Biochemist: The target is the fibronectin type-III domain of human pikachurin: APQQPHVIVVSDSEVALSWKPGASEGSAPIQYYSVEFIRPDFDKKWTSIHERIQMDSMVIKGLDPDTNYQFAVRAMNSHGPSPRSWPSDIIRTLCP

The starting antibody Fv, with heavy (HC) and light (LC) chains each numbered sequentially, is: VH: QVQLVQSGAEVKKPGASVKVSCKASGYTFTGNFMEWVRQAPRQGLEWMGEINPGRGTTRLNQKFKDRVTMTRDTSTSTVYMELSSLRSEDTAVYYCARHDKTMGFDYWGQGTLVTVSS VL: DIVMTQTPLSLSVTPGQPASISCRSSQSLLDNLGDYLLYWYLHKPGQPPQLLIYEASQRYSGVPDRFSGSGSGTDFTLKISRVEAEDVGVYYCMQDLQIPYTFGGGTKVEIK

Computed backbone of the complex, before any changes:
């Protein structure tokens, strides 16, 4: 699994997320990453951003304002997805 | 052994308030949302709202948002639902239910009858 | 709000015969992870509702295998292959895809 992602609030609807690969990522090369998020106040399950991410960072858009979020990352290789990373710290998007 | 035990039946007059408790045991109280569902006589099931016991945050059915308050006490593993400005149509059995992350409302309390009569 | 429509409203079944209950939602119940967030409950007289089926087709622990759920999109079915006396009650479908969570109107199952 990738390491715990780092999150910076950018606006009332956007955050910047960055991460590093896990120290013991398996023998197969990482093909891409996937990002998941949760609103810890309200959600029971993580929501996947259906996007294959080749880089180790991303700006996530379209978030609800004034809302707590956590993010997590999985690495994808030829054997399938890794376990979910540790969740990011909880952050709160800005007020509109 | 997950168990949800609700407070006893209540008889109220119109305009009053009622507070129903739901004490949880057998699992980590803060690990699951708690739901409130009611059933009026000869009616179906109606979702009233939910509380995250870990964070204390709620989401309420807009039908009730001005009259319902949901709270919890983590030291006693108890959630509460308070309904104010009671009307005769609020006569119902009120249930708490645990929301499993995958399986829906998997454990239910025994129900609390609230009767509103003039 | 997602409207959940159940048919029939009531069902009178000879013991040992099959029963089938339909639930139709006003919009797809498919979540972001590819699961249908559709649940079936049985409400027996004098008891709280009990979970039978989750995610449209998965049987909850302890539920007899004569109960099965199926469906996708907006159309879902609960089947009881052989109705027994203990199956009497009102059956409800429910969705938890979005608030308010909503139930179908119920289907009363009786033995004739």
């Amino acid at each position: 699994a990738p390491q715990q992602p780092h999150v910076i609030v950018v606006s009332d609807s956007e955050v910047a997320l960055s991460w590093k690969p896990g120290a013991s990522e398996g023998s197969a090369p990482i093909q891409y990453y996937s990002v998941e998020f949760i609103r810890p106040d309200f959600d029971k399950k993580w929501t996947s951003i259906h996007e294959r991410i080749q880089m180790d960072s991303m700006v996530i858009k379209g978030l609800d304002p004034d809302t707590n979020y956590q993010f997590a990352v999985r690495a994808m290789n030829s054997h399938g997805p890794s376990p979910r990373s540790w969740p990011s710290d909880i952050i709160r998007t800005l007020c509109p | 052994q997950v168990q949800l035990v609700q407070s006893g039946a209540e008889v109220k007059k119109p305009g009053a308030s009622v507070k129903v408790s739901c004490k949880a045991s057998g699992y980590t109280f803060t690990g699951n949302f708690m739901e409130w569902v009611r059933q009026a006589p000869r009616q179906g099931l109606e979702w009233m709202g939910e509380i995250n016991p870990g964070r204390g945050t709620t989401r309420l059915n807009q039908k009730f948002k001005d009259r319902v308050t949901m709270t919890r006490d983590t030291s006693t593993s108890t959630v509460y639902m308070e309904l104010s400005s009671l009307r005769s149509e609020d006569t119902a059995v009120y249930y708490c239910a645990r929301h499993d992350k995958t399986m829906g409302f998997d454990y239910w309390g025994q129900g609390t009858l609230v009767t509103v009569s003039s | 709000d997602i409207v959940m429509t159940q048919t029939p409203l009531s069902l009178s079944v000879t013991p040992g015969q099959p029963a089938s209950i339909s639930c139709r939602s006003s919009q797809s119940l498919l979540d972001n992870l590819g699961d249908y967030l559709l649940y079936w409950y049985l409400h027996k007289p004098g008891q709280p509702p009990q979970l039978l089926i989750y995610e449209a087709s998965q049987r909850y622990s302890g539920v007899p295998d004569r109960f099965s759920g199926s469906g996708s999109g907006t159309d879902f079915t609960l089947k009881i292959s052989r109705v027994e006396a203990e199956d009497v009650g009102v059956y409800y479908c429910m969705q938890d895809l979005q608030i308010p969570y909503t139930f179908g109107g119920g289907t009363k199952v009786e033995i004739k």

Structural biologist: All structures and mutation effects here are computed predictions, not measurements.

Biochemist: Does HC F33K with LC N32R hurt or help binding?

Structural biologist: It hurts badly in the prediction. In the parent, HC F33 rests against target D41, F42 and K44, while LC N32 hydrogen-bonds to target S48 and H50. The candidate has no reliable pose. Lysine near target K44 might be repelled, but either mutation could be responsible.

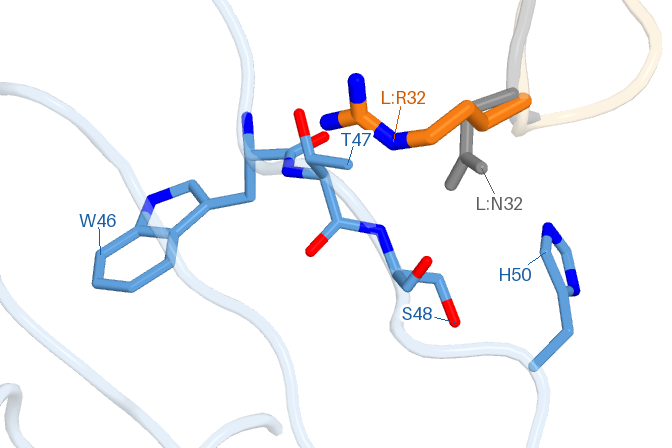
LC N32R overlaid on the parent's pose near target W46, T47, S48 and H50, with the old side chain gray, the new orange and the target blue. Dashes in these pictures mark polar contacts in a single prediction; the text counts only contacts that most of the models share.

Biochemist: Do HC H99A and K101P reduce affinity?

Structural biologist: No, predicted affinity rises sharply, and this becomes the parent. HC K101 only grazes target K44 and K45; proline nestles against target I38 and W46 and makes a backbone hydrogen bond to K45. Alanine largely gives up histidine's contact with target K44, which gains a salt bridge to HC E35 as the pose shifts. Removing positive charge beside two lysines plausibly helps, though the mutations' contributions can't be separated.

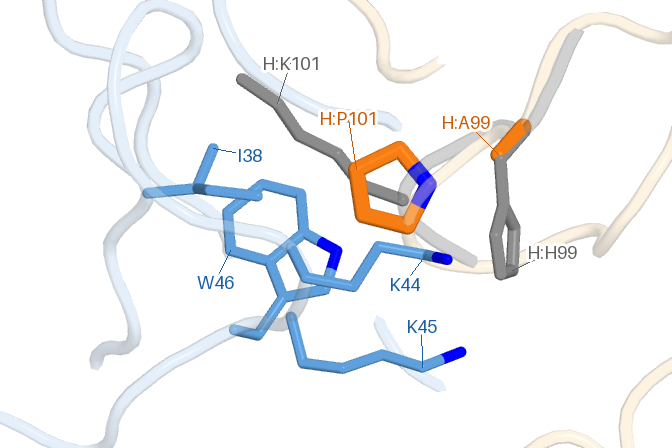
HC K101P and H99A near target I38, K44, K45 and W46, with the old binder overlaid on the new pose.

Biochemist: How would you describe the impact of LC Y36N and Y101D?

Structural biologist: Negligible, the model suggests, so the parent stays. LC position 36 makes no lasting contact either way. LC Y101's hydrogen bond to target K44 goes, as do two bonds to target K45, but a new salt bridge from LC D96 to K44 may compensate.

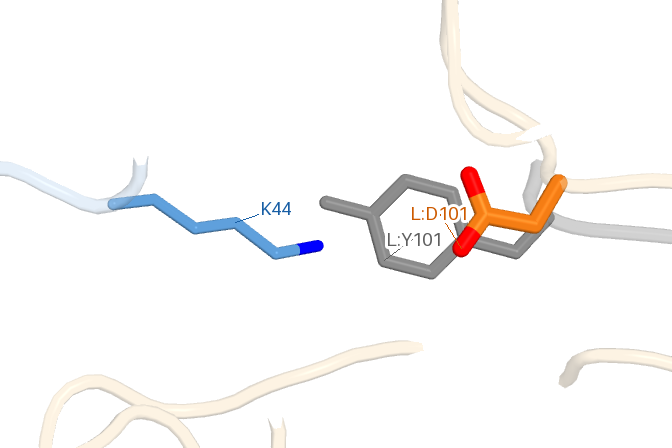
LC Y101D beside target K44.

Biochemist: Is the candidate with HC N32V and F33V a weaker or stronger partner?

Structural biologist: Weaker, as modelled. HC position 32 has no steady contact. At HC 33, valine still touches target K44 but loses D43, perhaps because it lacks the ring's reach.

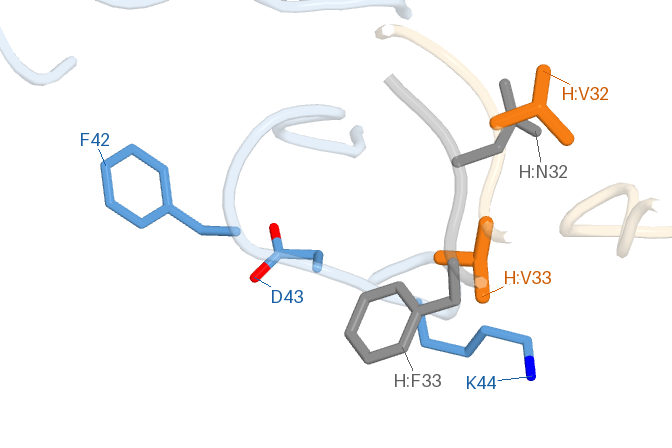
HC F33V and N32V with target F42, D43 and K44.

Biochemist: Do HC F33M and N52D help or hurt?

Structural biologist: They're predicted to hurt greatly. The parent's HC F33 lies against target D43 and K44, and HC N52 hydrogen-bonds to the backbone of target D41. Aspartate may suit that acidic loop poorly, but there's no dependable pose to check.

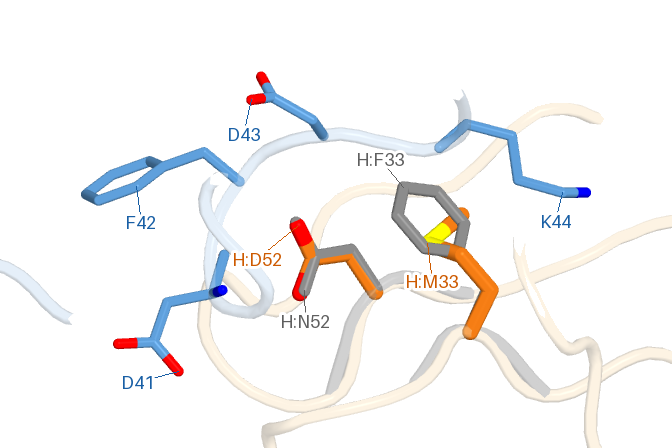
HC F33M and N52D overlaid on the parent's pose near target D41 to K44.

Biochemist: Does HC P101L with LC D96Q lower affinity?

Structural biologist: Yes, computed affinity falls steeply, and no convincing pose emerges. The pair removes both the proline against target I38 and W46 and the charge that pairs with target K45; either loss could matter.

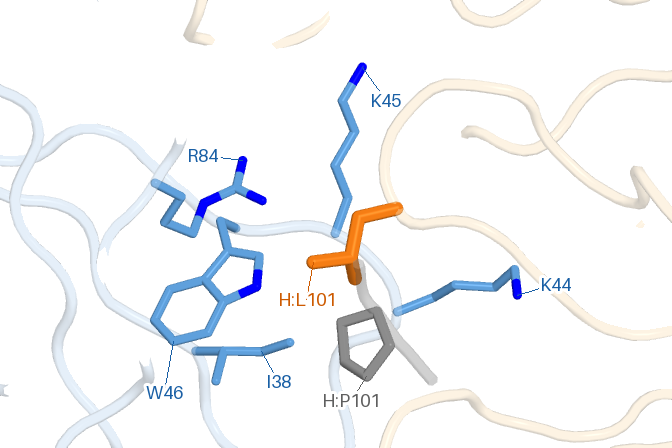
HC P101L among target I38, K44, K45, W46 and R84.

Biochemist: What is the impact of HC T30S and P101T?

Structural biologist: Strongly negative, by prediction. Serine loses only glancing contacts. Threonine keeps target I38 and hydrogen-bonds to W46, but lacks proline's packing against W46 and backbone bond to K45. HC T102 also loses its bond to target W46, suggesting that proline's rigidity organizes the loop.

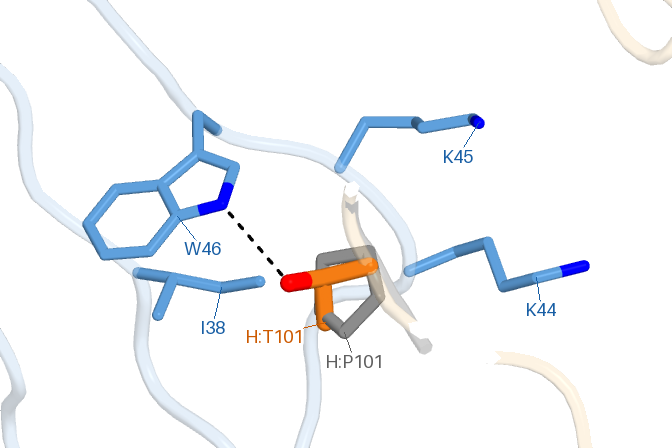
HC P101T with target I38, K44, K45 and W46.

Biochemist: Do HC F33L and LC L33Y make a weaker or stronger partner?

Structural biologist: A much weaker one is predicted, with no trustworthy pose. The HC ring against target D43 and K44 is gone, and tyrosine may be too bulky where LC L33 meets target W46 and S48.

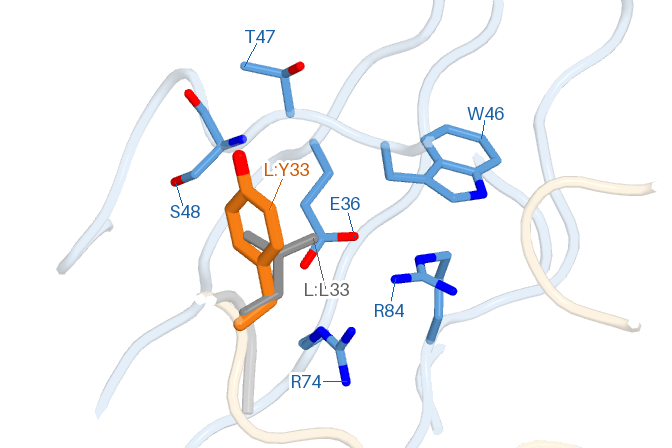
LC L33Y overlaid on the parent's pose near target W46 and S48.

Biochemist: Does HC D106E with LC N32D hurt or help?

Structural biologist: Neither, in the model. In this parent's pose, neither position steadily touches the target, before or after mutation.

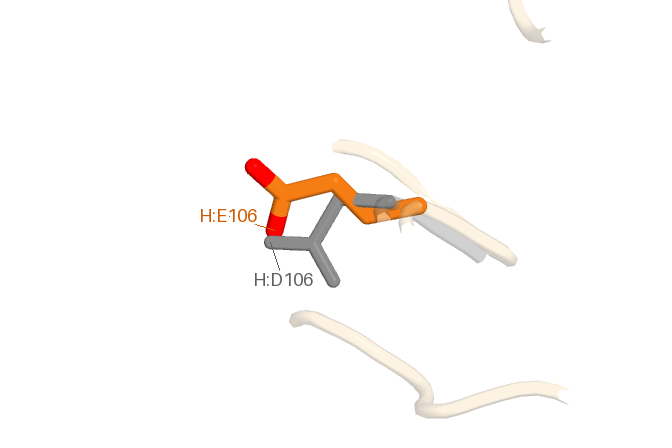
HC D106E, with no target residue close enough to draw.

Biochemist: Do HC T102S and LC Y39S reduce affinity?

Structural biologist: Yes, a large drop is expected. HC T102 hydrogen-bonds to target W46 and R84, whereas serine keeps only R84. LC Y39's bond to target K45 also disappears, presumably because serine's hydroxyl can't reach as far.

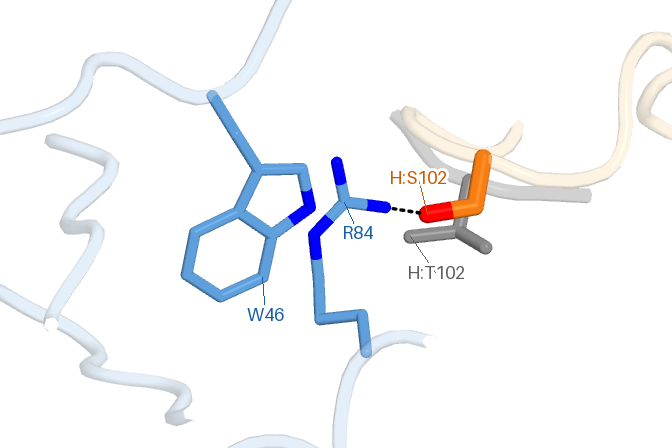
HC T102S beside target W46 and R84.

Biochemist: How do HC T30Y and R55W affect binding?

Structural biologist: Negatively, the prediction says. Tyrosine merely brushes target P40, D41 and N68. Tryptophan keeps arginine's contact with target F42 and adds a hydrogen bond to D41's backbone, so the contacts don't explain the decline.

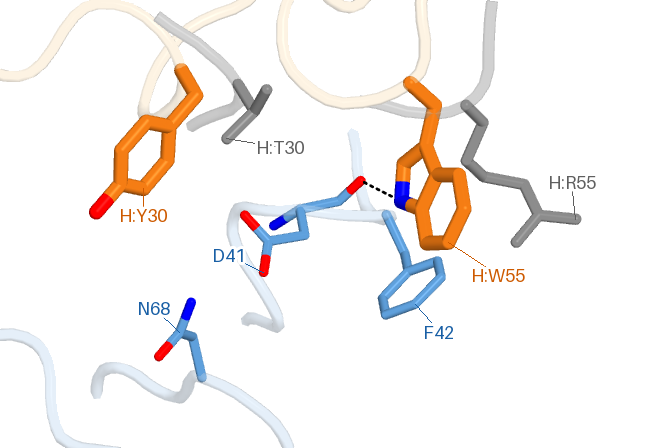
HC R55W and T30Y with target D41, F42 and N68.

Biochemist: Is the candidate with HC G31F and R55F weaker or stronger?

Structural biologist: Stronger, as computed, and it becomes the parent. Glycine hardly reaches target P40, whereas HC F31 spreads over target P40, D41, N68 and I90. HC F55 lies against target F42, as arginine does. The added nonpolar packing is a likely reason, although neither mutation is tested alone.

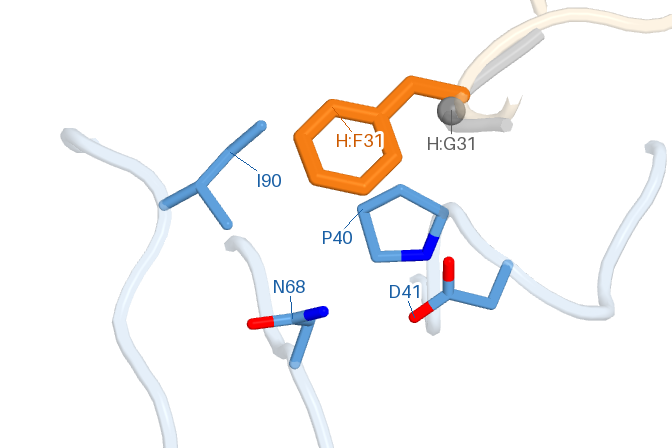
HC G31F with target P40, D41, N68 and I90.

Biochemist: Does HC T102Y with LC D35R help or hurt?

Structural biologist: It hurts predicted binding severely, leaving no credible pose. The parent's LC D35 forms salt bridges with target R74 and R84, so arginine probably brings repulsion. Tyrosine may also crowd the spot where HC T102 bonds to target W46 and R84.

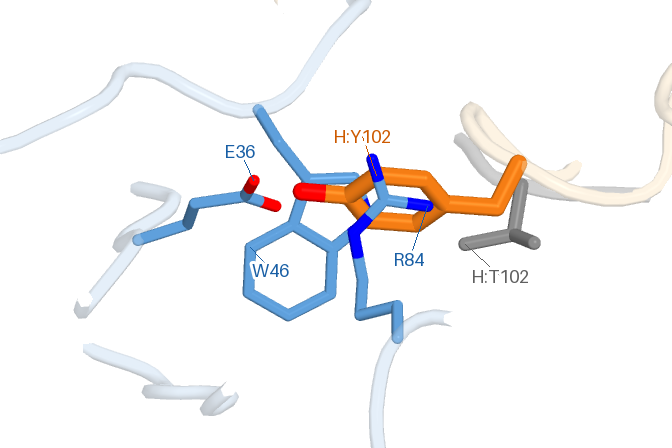
HC T102Y overlaid on the parent's pose near target E36, W46 and R84.

Biochemist: Do HC T30S and F55D cost affinity?

Structural biologist: No, modelled affinity holds steady, and the parent stays. Aspartate gives up the contact with target F42, while serine turns a faint touch on target D41 into a hydrogen bond. These may cancel, or both may be minor.

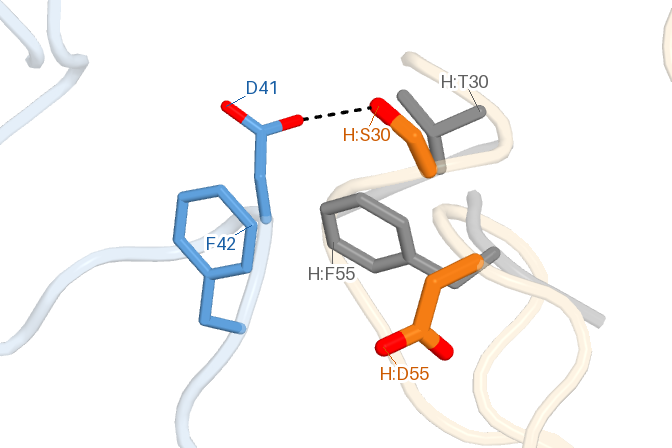
HC T30S and F55D with target D41 and F42.

Biochemist: How would you describe the effect of HC F33Y and F55R?

Structural biologist: Most likely negligible, by prediction, so neither is kept. Tyrosine preserves the ring against target K44 and adds a hydrogen bond to F42's backbone. Arginine takes over phenylalanine's contact with target F42.

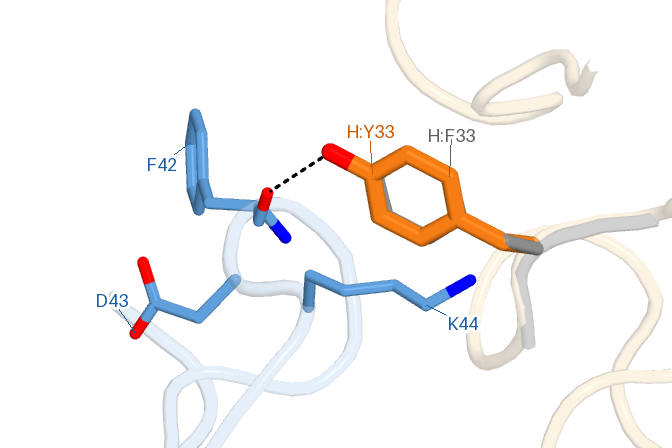
HC F33Y beside target F42, D43 and K44.

Biochemist: Does HC P101F with LC D96Y give a weaker or stronger partner?

Structural biologist: Far weaker in the model, which can't place it reliably. Large rings may not fit where proline meets target I38 and W46 and aspartate meets target K45, and tyrosine can't supply that salt bridge.

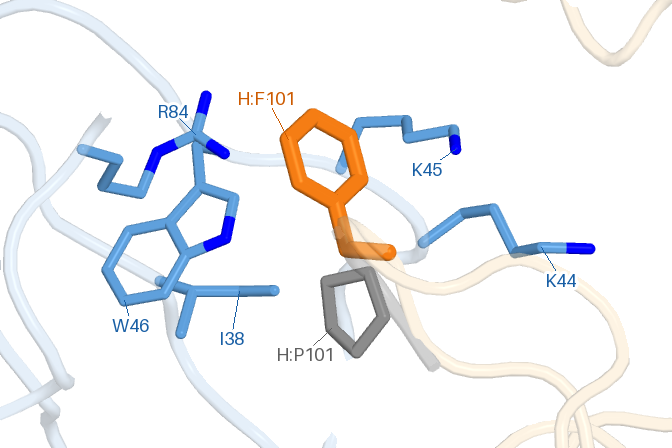
HC P101F overlaid on the parent's pose near target I38, K45 and W46.

Biochemist: Do HC F31H and D100Q hurt or help?

Structural biologist: They're expected to hurt a great deal. Histidine is more polar than the phenylalanine covering target P40 and I90, and glutamine removes a negative charge that just reaches target K45. Without a settled pose, both explanations are tentative.

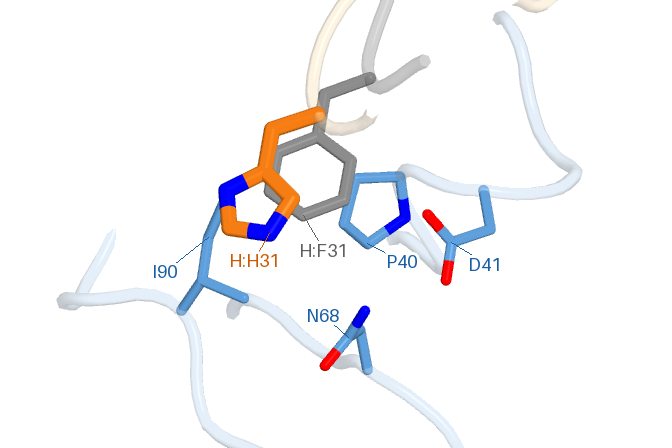
HC F31H with target P40, D41, N68 and I90.

Biochemist: Which candidate ranks highest overall?

Structural biologist: The one carrying HC G31F, R55F, H99A and K101P. It is predicted to bind far better than the start, with moderate confidence in its interface: VH: QVQLVQSGAEVKKPGASVKVSCKASGYTFTFNFMEWVRQAPRQGLEWMGEINPGFGTTRLNQKFKDRVTMTRDTSTSTVYMELSSLRSEDTAVYYCARADPTMGFDYWGQGTLVTVSS VL: DIVMTQTPLSLSVTPGQPASISCRSSQSLLDNLGDYLLYWYLHKPGQPPQLLIYEASQRYSGVPDRFSGSGSGTDFTLKISRVEAEDVGVYYCMQDLQIPYTFGGGTKVEIK

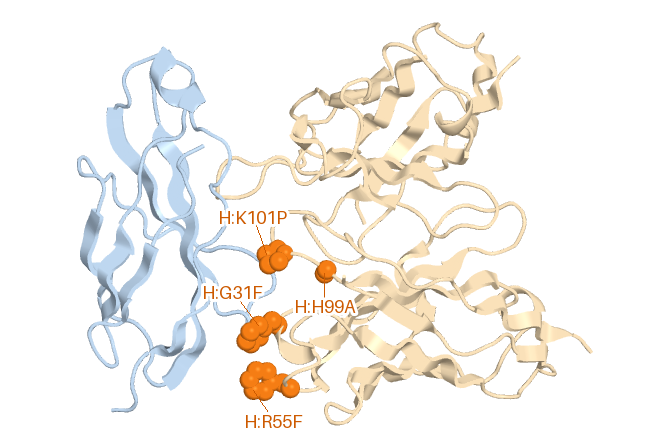
The final complex, with the target pale blue, the binder pale orange and side chains that differ from the start as orange spheres.

Biochemist: What does this target want from a binder?

Structural biologist: The predictions favor acidic side chains facing its basic ones: HC E35 and E50 at target K44, LC D96 at target K45, LC D35 at target R74 and R84, and LC E55 at target R84. Hydrogen bonds from HC T102 and LC Y39 add to that network.

For packing, they favor proline at HC 101 against target I38 and W46, phenylalanine at HC 31 over target P40 and I90, an aromatic ring at HC 33 against target K44, and leucine at LC 33 by target W46. HC 55 looks more tolerant.

Since the mutations come in pairs, each preference is an inference. With that caution, the predictions argue against adding positive charge near the target's lysines and arginines, losing the HC 33 ring, or putting bulky side chains at HC 101 and 102.